Mutating a minibinder against a DUF6795 protein

The target is a DUF6795 domain-containing protein from Pseudomonadota.

Target sequence: MGVFSRLVLFSEVRGTVLKEGKSVAGAELVQKVVWSDDEDKNPTRHTKTDENGTFAFPAIESSAGLLRLIPAQPTIQQTIVIRYEGVEYMAWMHGKGSYAANTELDGRPIKLICELTRQPDYEGKHYGICRVV

Starting binder: NQGDPNDPNVLRMTPEFEKDFRRSHRAFRKEMKAKVASGEIAADSREAYTEASQEFTRQFVARAKKKQQ

Co-folded model of the target and the binder:
Amino acid sequence: MGVFSRLVLFSEVRGTVLKEGKSVAGAELVQKVVWSDDEDKNPTRHTKTDENGTFAFPAIESSAGLLRLIPAQPTIQQTIVIRYEGVEYMAWMHGKGSYAANTELDGRPIKLICELTRQPDYEGKHYGICRVV
Amino acid sequence: NQGDPNDPNVLRMTPEFEKDFRRSHRAFRKEMKAKVASGEIAADSREAYTEASQEFTRQFVARAKKKQQ
């Protein structure tokens, strides 16, 4: 990885939120990354579902090398929580061990369906109510 | 069901859950850094960290659900 390489802390996510199979508009989503002991370097992003229940998070990247010691072994904790009607749902928990894009799903894009009535569980290497499509 | 806070299978995302997670995860990250420093885990092994993180998460979630019962 070069001096100016971008480190991907959380690959792009797109998805749809459903409740009992119906699209949920206006649900809030909070995406968090913990990768640094310095809390100011751990980003949080917010979005909401649109009229079709669809949401997106752009990739979260960090500029490499010039400003900080970058750990050789990435220890990136990723979470997404959905809030709807006062209830919070664990959508995604995953430990990303690489700074490369899309390694969460071994090269596949992160495209999710998050049914709010689903019990959270593992699907492969991520935990929560969302399934990859 | 995710809308029923009394369902024993619902994992509630409370402030206490979040505090406990941050503390436990900080300890886990420290342990992982030590294993990389000692050579127990290769510095560039994507799979080793992800597998350890998955086990950490499994254990943490199980404890959190038990506390919330």

Every structure and outcome here is computed, so each verdict reflects a predicted interface and not a measured affinity.

What does T57W/R58W do to the starting binder?

Prediction: The modelled interface deteriorates sharply. In the binder's second helix, T57 rests against target M93 and R58 against target Y122. With two tryptophans, the binder cannot be placed reliably, perhaps because there is too little room for both rings. The starting binder remains the current lead.

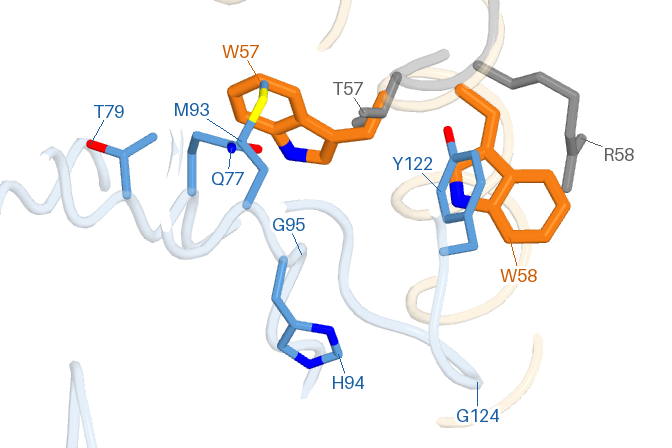
T57W/R58W laid onto the earlier pose near target M93 and Y122, with old side chains gray, new ones orange and target residues blue. Dashes in these pictures mark polar contacts in a single prediction; the text goes by what most predictions agree on, which may be fewer bonds.

How does R46L compare?

Prediction: It is predicted to be harmless, but brings no gain and is set aside. R46, in the second helix, touches target G97, S98 and T103 and forms a salt bridge with target D106. Leucine keeps only the S98 contact, which suggests that the bridge is dispensable.

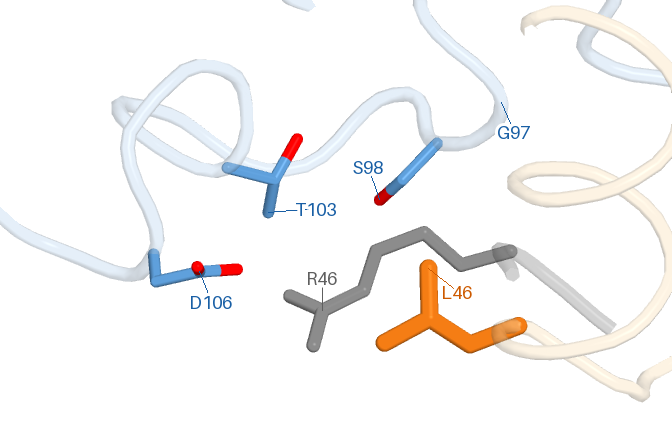
R46L beside target G97, S98, T103 and D106.

What happens with R46K/Y49E?

Prediction: This mutant is predicted to weaken binding and is dropped. Y49, also in the second helix, lies against target T75 and G95 through G97. Glutamate meets target Q73 and P74 instead, K46 only grazes target S98, and the binder shifts, losing the hydrogen bond from its T50 to the target G95 backbone. Since position 46 tolerates leucine, the lost aromatic ring is the likelier cause, though it is not tested alone.

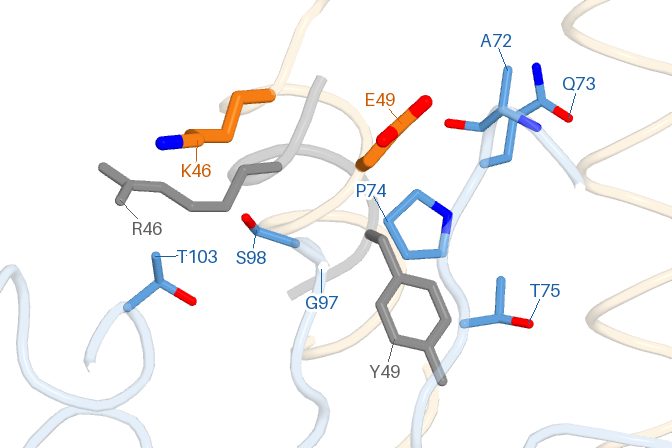
R46K/Y49E near target Q73, P74, T75 and S98.

What is the effect of N1Y/S45H?

Prediction: The modelled interface is essentially unchanged, and the current lead stays. Both loop positions are peripheral. N1 brushes target T117 and Q119, while tyrosine finds no lasting partner, and residue 45 skims target Q73 as either serine or histidine.

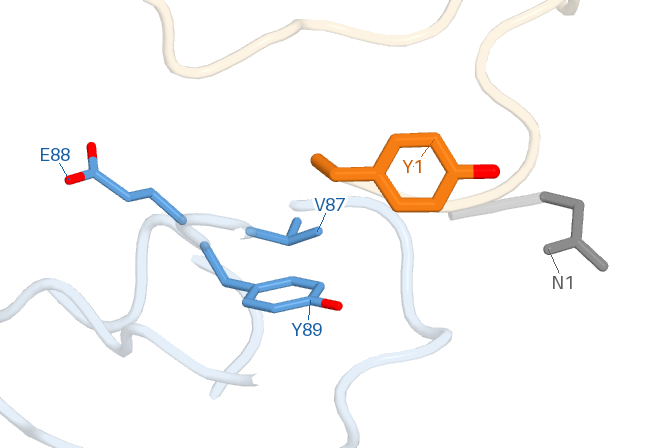
N1Y near target V87, E88 and Y89, with the old binder laid onto the new pose.

How does Q2P/R29Q fare?

Prediction: It is predicted to strengthen binding and becomes the current lead. In the N-terminal loop, proline keeps the contacts with target Y89 and T117 and trades a hydrogen bond to the target R118 backbone for packing against that residue. In the first helix, Q29 gives up arginine's salt bridge with target D37 but retains hydrogen bonds to target T75 and the W35 backbone. A stiffer loop or a more compact polar side chain could each help, and the pair does not separate them.

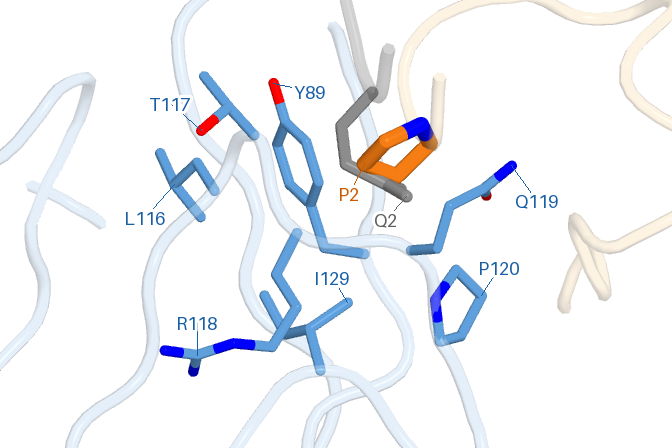
Q2P beside target Y89, T117 and R118.

What follows from H25F/Q29Y?

Prediction: The pair is predicted to impair binding and is not kept. H25, in the first helix, touches target V34 and Q77 and hydrogen-bonds to the target T75 backbone. Phenylalanine packs more widely but cannot make that bond, while Y29 leans on target D37 without glutamine's hydrogen bonds. Extra packing seems a poor substitute for these polar contacts.

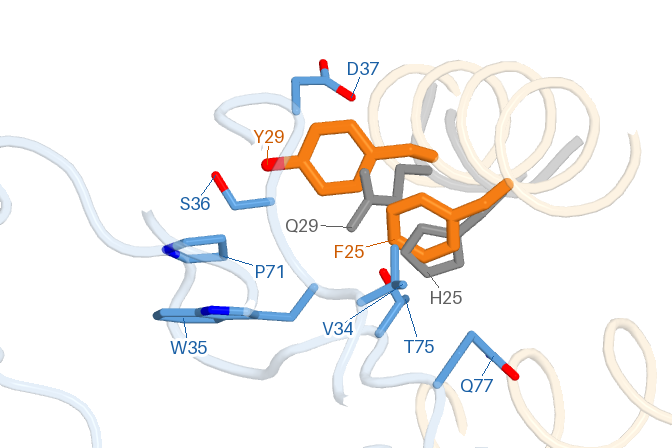
H25F/Q29Y among target V34, W35, D37, T75 and Q77.

What about F28I/K65M?

Prediction: It is predicted to be very harmful and is discarded. Residue 28, in the first helix, touches target T75 before and after, but binder H25 and F56 lose their packing on target Q77. In the second helix, methionine loses lysine's hydrogen bond and most of its contact with target Y127. Beta-branched isoleucine may suit the helix poorly, but either mutation could be responsible.

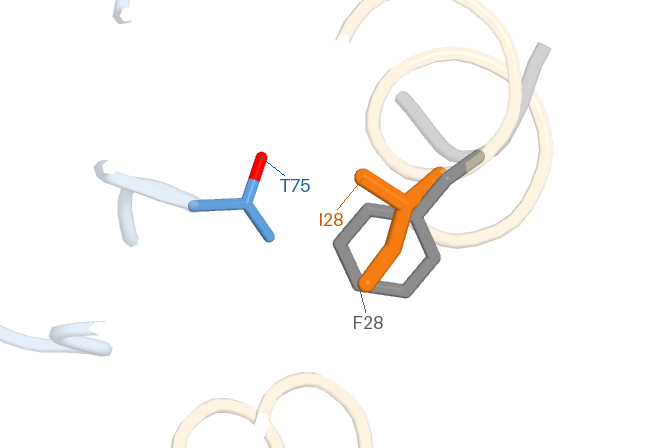
F28I beside target T75.

How does the current lead respond to Q29R/Q54G?

Prediction: The modelled interface deteriorates greatly, so neither mutation is kept. Arginine regains its salt bridge with target D37, but here lacks the hydrogen bonds to target W35 and T75. Glycine erases Q54's hydrogen bonds to target H94 and the G95 backbone, along with its packing on target K125, and may loosen the second helix. The starting binder accommodates R29, so suspicion falls more on glycine.

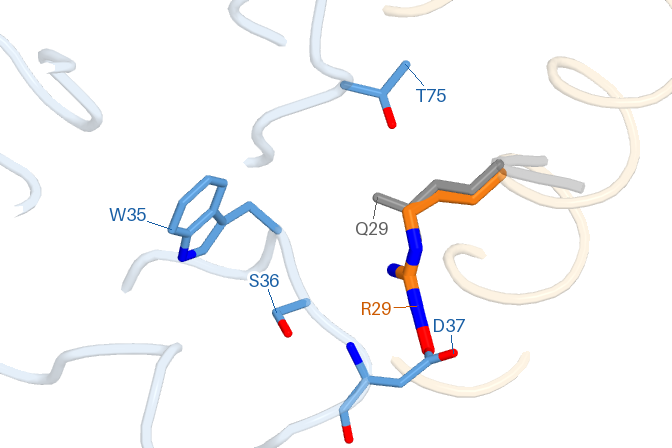
Q29R near target W35, S36, D37 and T75.

What does the charge reversal R26E do?

Prediction: Predicted binding hardly moves, and R26 stays. In the current lead this first-helix arginine only brushes target D37, and glutamate has no steady partner, so there is apparently little to lose.

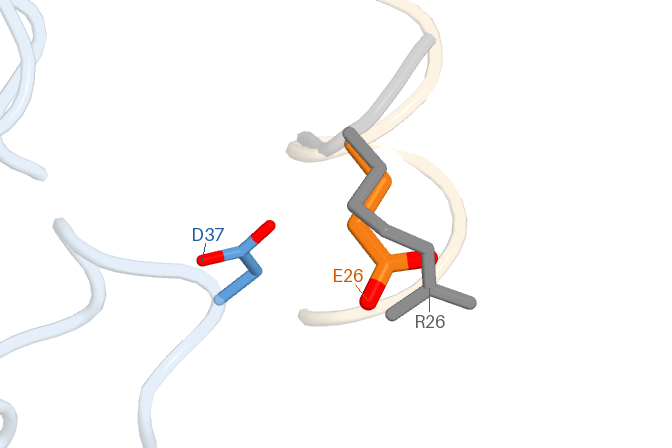
R26E near target D37.

How does H25F/Q29P compare?

Prediction: This mutant is predicted to weaken binding severely and is rejected. No reliable bound arrangement emerges. Neither new side chain can supply the hydrogen bonds that H25 and Q29 make to target T75 and W35, and proline may also distort the first helix.

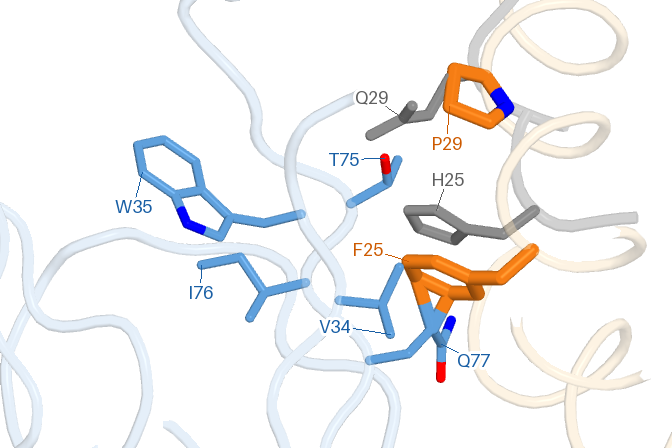
H25F/Q29P near target V34, W35, T75 and Q77.

What comes of S45L/F56Q?

Prediction: It is predicted to be highly harmful, and the current lead stands. S45 only skims target Q73, whereas F56, in the second helix, packs against target Q77. The mutant has no dependable pose to inspect, but losing the aromatic side chain seems a likelier cause than changing a loop position that tolerates histidine.

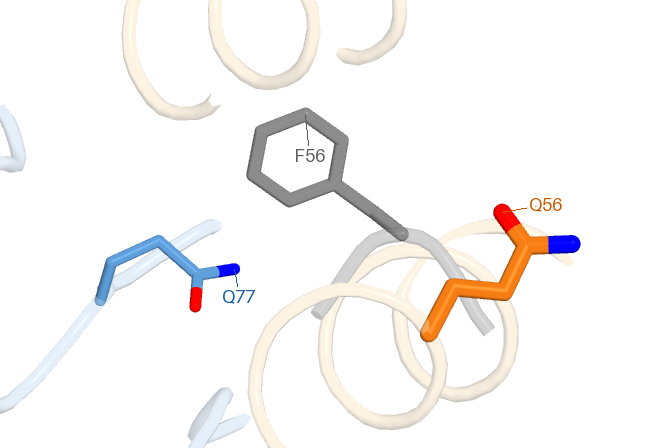
F56Q laid onto the earlier pose beside target Q77.

What does Q29W do by itself?

Prediction: It is predicted to impair binding greatly, so Q29 is retained. Glutamine's hydrogen bonds link target W35 and T75, and with tryptophan the binder finds no convincing placement. This single mutation suggests that the site cannot comfortably take a bulky ring, consistent with the mutant containing Y29.

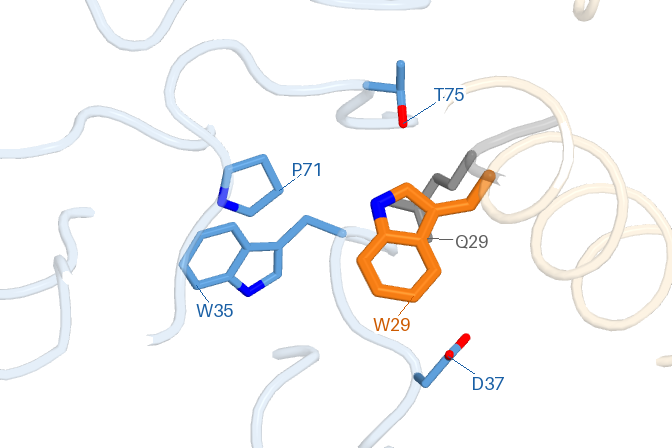
Q29W near target W35, D37, P71 and T75.

What is the result of R22K/R46E?

Prediction: The modelled interface improves, making this mutant the current lead. In the first helix, K22 preserves arginine's packing and salt bridge with target E39. E46 still touches target S98, adds a hydrogen bond to it and reaches target Q73. Those additions offer a plausible explanation, although lysine's share is unknown.

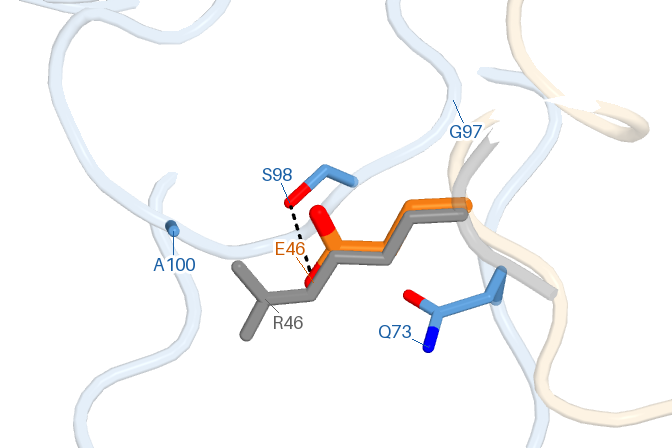
R46E beside target Q73, G97, S98 and A100.

How does D44G fare?

Prediction: The mutation is predicted to be harmless, without benefit, and is not adopted. The backbone hydrogen bond from this loop residue to target Q73 disappears, but binder Q29 gains one to the same partner, which may compensate.

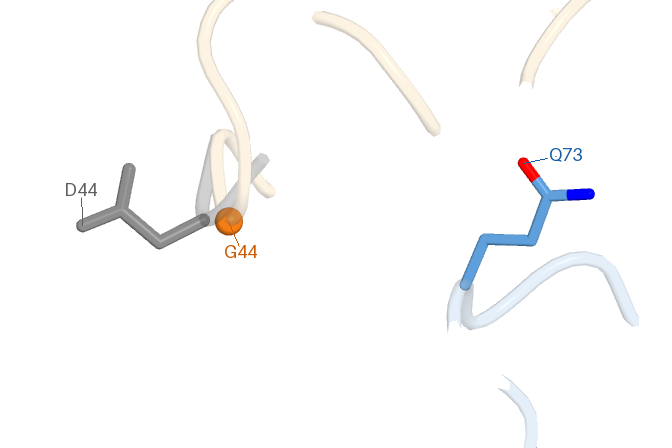
D44G beside target Q73.

And N9S?

Prediction: The modelled interface holds steady, and N9 stays. This loop asparagine makes only glancing contact with target Q119, P120 and Y127. Serine, also small and polar, still grazes target Q119 and Y127.

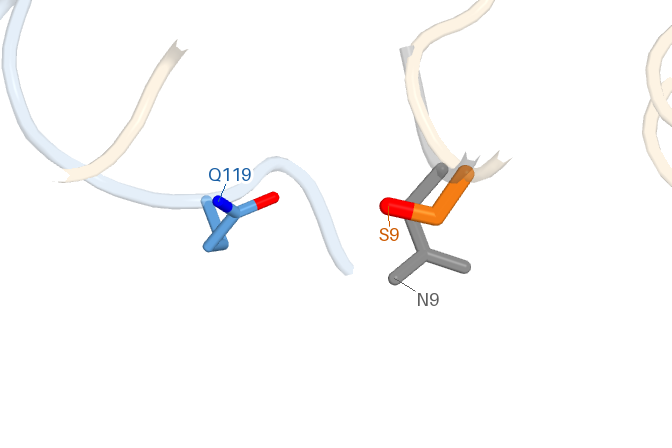
N9S near target Q119.

What happens with F21L/K65L?

Prediction: The pair is predicted to be helpful and is carried forward. In the first helix, L21 keeps phenylalanine's contacts with target V34, Q77 and M93, while binder F17, K22 and H25 gain packing on target M93, V34 and W35, respectively. The smaller side chain may let the helix settle, though neither mutation is isolated. L65 loses the hydrogen bond to target Y127, so that bond appears dispensable, which points toward F28I as the trouble in F28I/K65M.

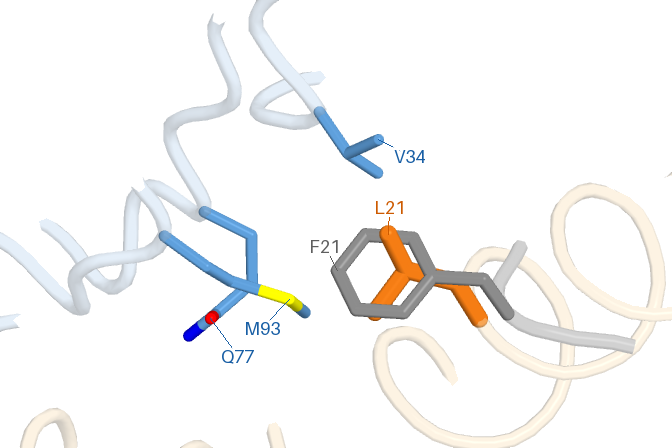
F21L among target V34, Q77 and M93.

What is the effect of F60M?

Prediction: It is predicted to improve binding and joins the current lead. F60, in the second helix, touches target M93, yet methionine has no steady target contact, so the local contacts do not explain the gain. Elsewhere, binder N9, V10 and L11 engage target Q119, P120 and M90, respectively, while binder L21 and Q54 lose some packing. The benefit may come indirectly from a changed fit.

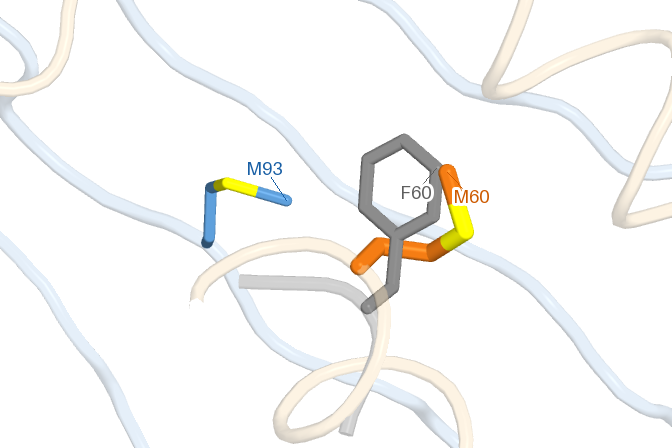
F60M near target M93.

How does E46R/S53N compare?

Prediction: Predicted binding is about the same, and the pair is left out. In the second helix, S53 touches target G95, whereas asparagine also reaches target T75, K96 and G97 and hydrogen-bonds to the target P74 backbone. Arginine loosens the contact that E46 makes with target S98. The effects may cancel, or both may be small.

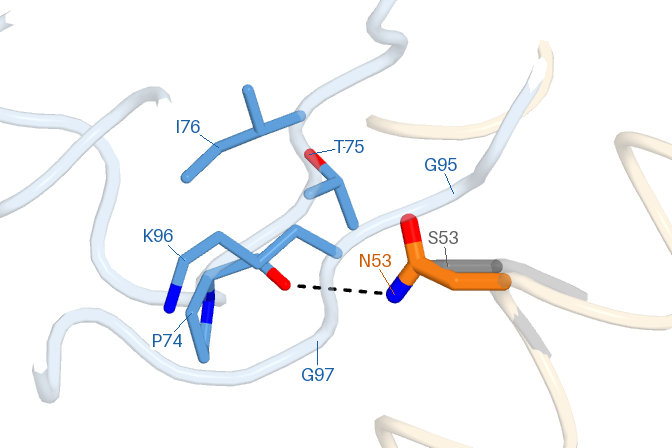
S53N among target P74, T75, G95, K96 and G97.

What does N1H do?

Prediction: It is predicted to be neutral, and the current lead is unchanged. Asparagine and histidine alike merely brush target Q119 from the tip of the chain, in keeping with the earlier tolerance of tyrosine.

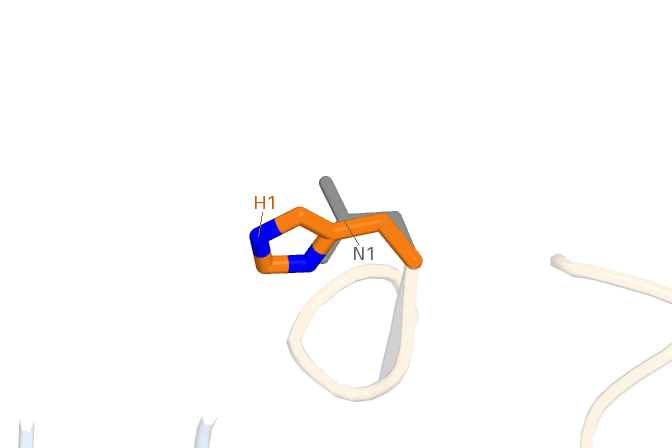
N1H, with no target residue close enough to be drawn.

The best design overall carries Q2P/F21L/R22K/R29Q/R46E/F60M/K65L. Its interface is modelled with confidence, and it is predicted to bind far better than the starting binder.

Final binder: NPGDPNDPNVLRMTPEFEKDLKRSHRAFQKEMKAKVASGEIAADSEEAYTEASQEFTRQMVARALKKQQ

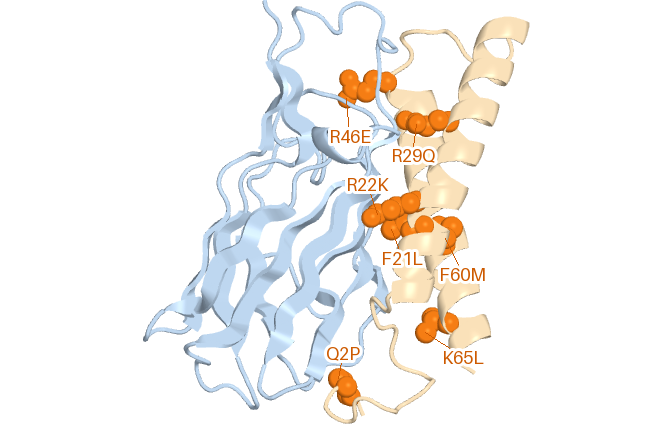
The final complex, with the target pale blue, the binder pale orange and side chains that differ from the start as orange spheres.

Against this target, the predictions favor a first helix that combines hydrogen bonding with hydrophobic packing. Binder H25 and Q29 supply polar side chains that bond to target V34, W35 and T75, largely through the target's backbone. Nonpolar F17, L21 and F28 cover target M93, Q77 and T75, and a positive charge at binder position 22 pairs with target E39.

On the second helix, the favored design keeps aromatic Y49 and F56, with polar Q54 and compact T57 bonding to the target G95 backbone. In the N-terminal loop, nonpolar P2, V10, L11 and M13 extend the interface over target Y89, M90 and P120. Binder positions 1, 9, 26, 44, 45 and 46 each accept at least one substitution with little predicted effect, and positions 60 and 65 need no firm target contact.

The predictions argue most directly against tryptophan at binder position 29. On the less certain evidence of paired mutations, they also disfavor tyrosine or proline there together with F25, isoleucine at 28, glutamate at 49, glycine at 54, glutamine at 56, and tryptophans at both 57 and 58.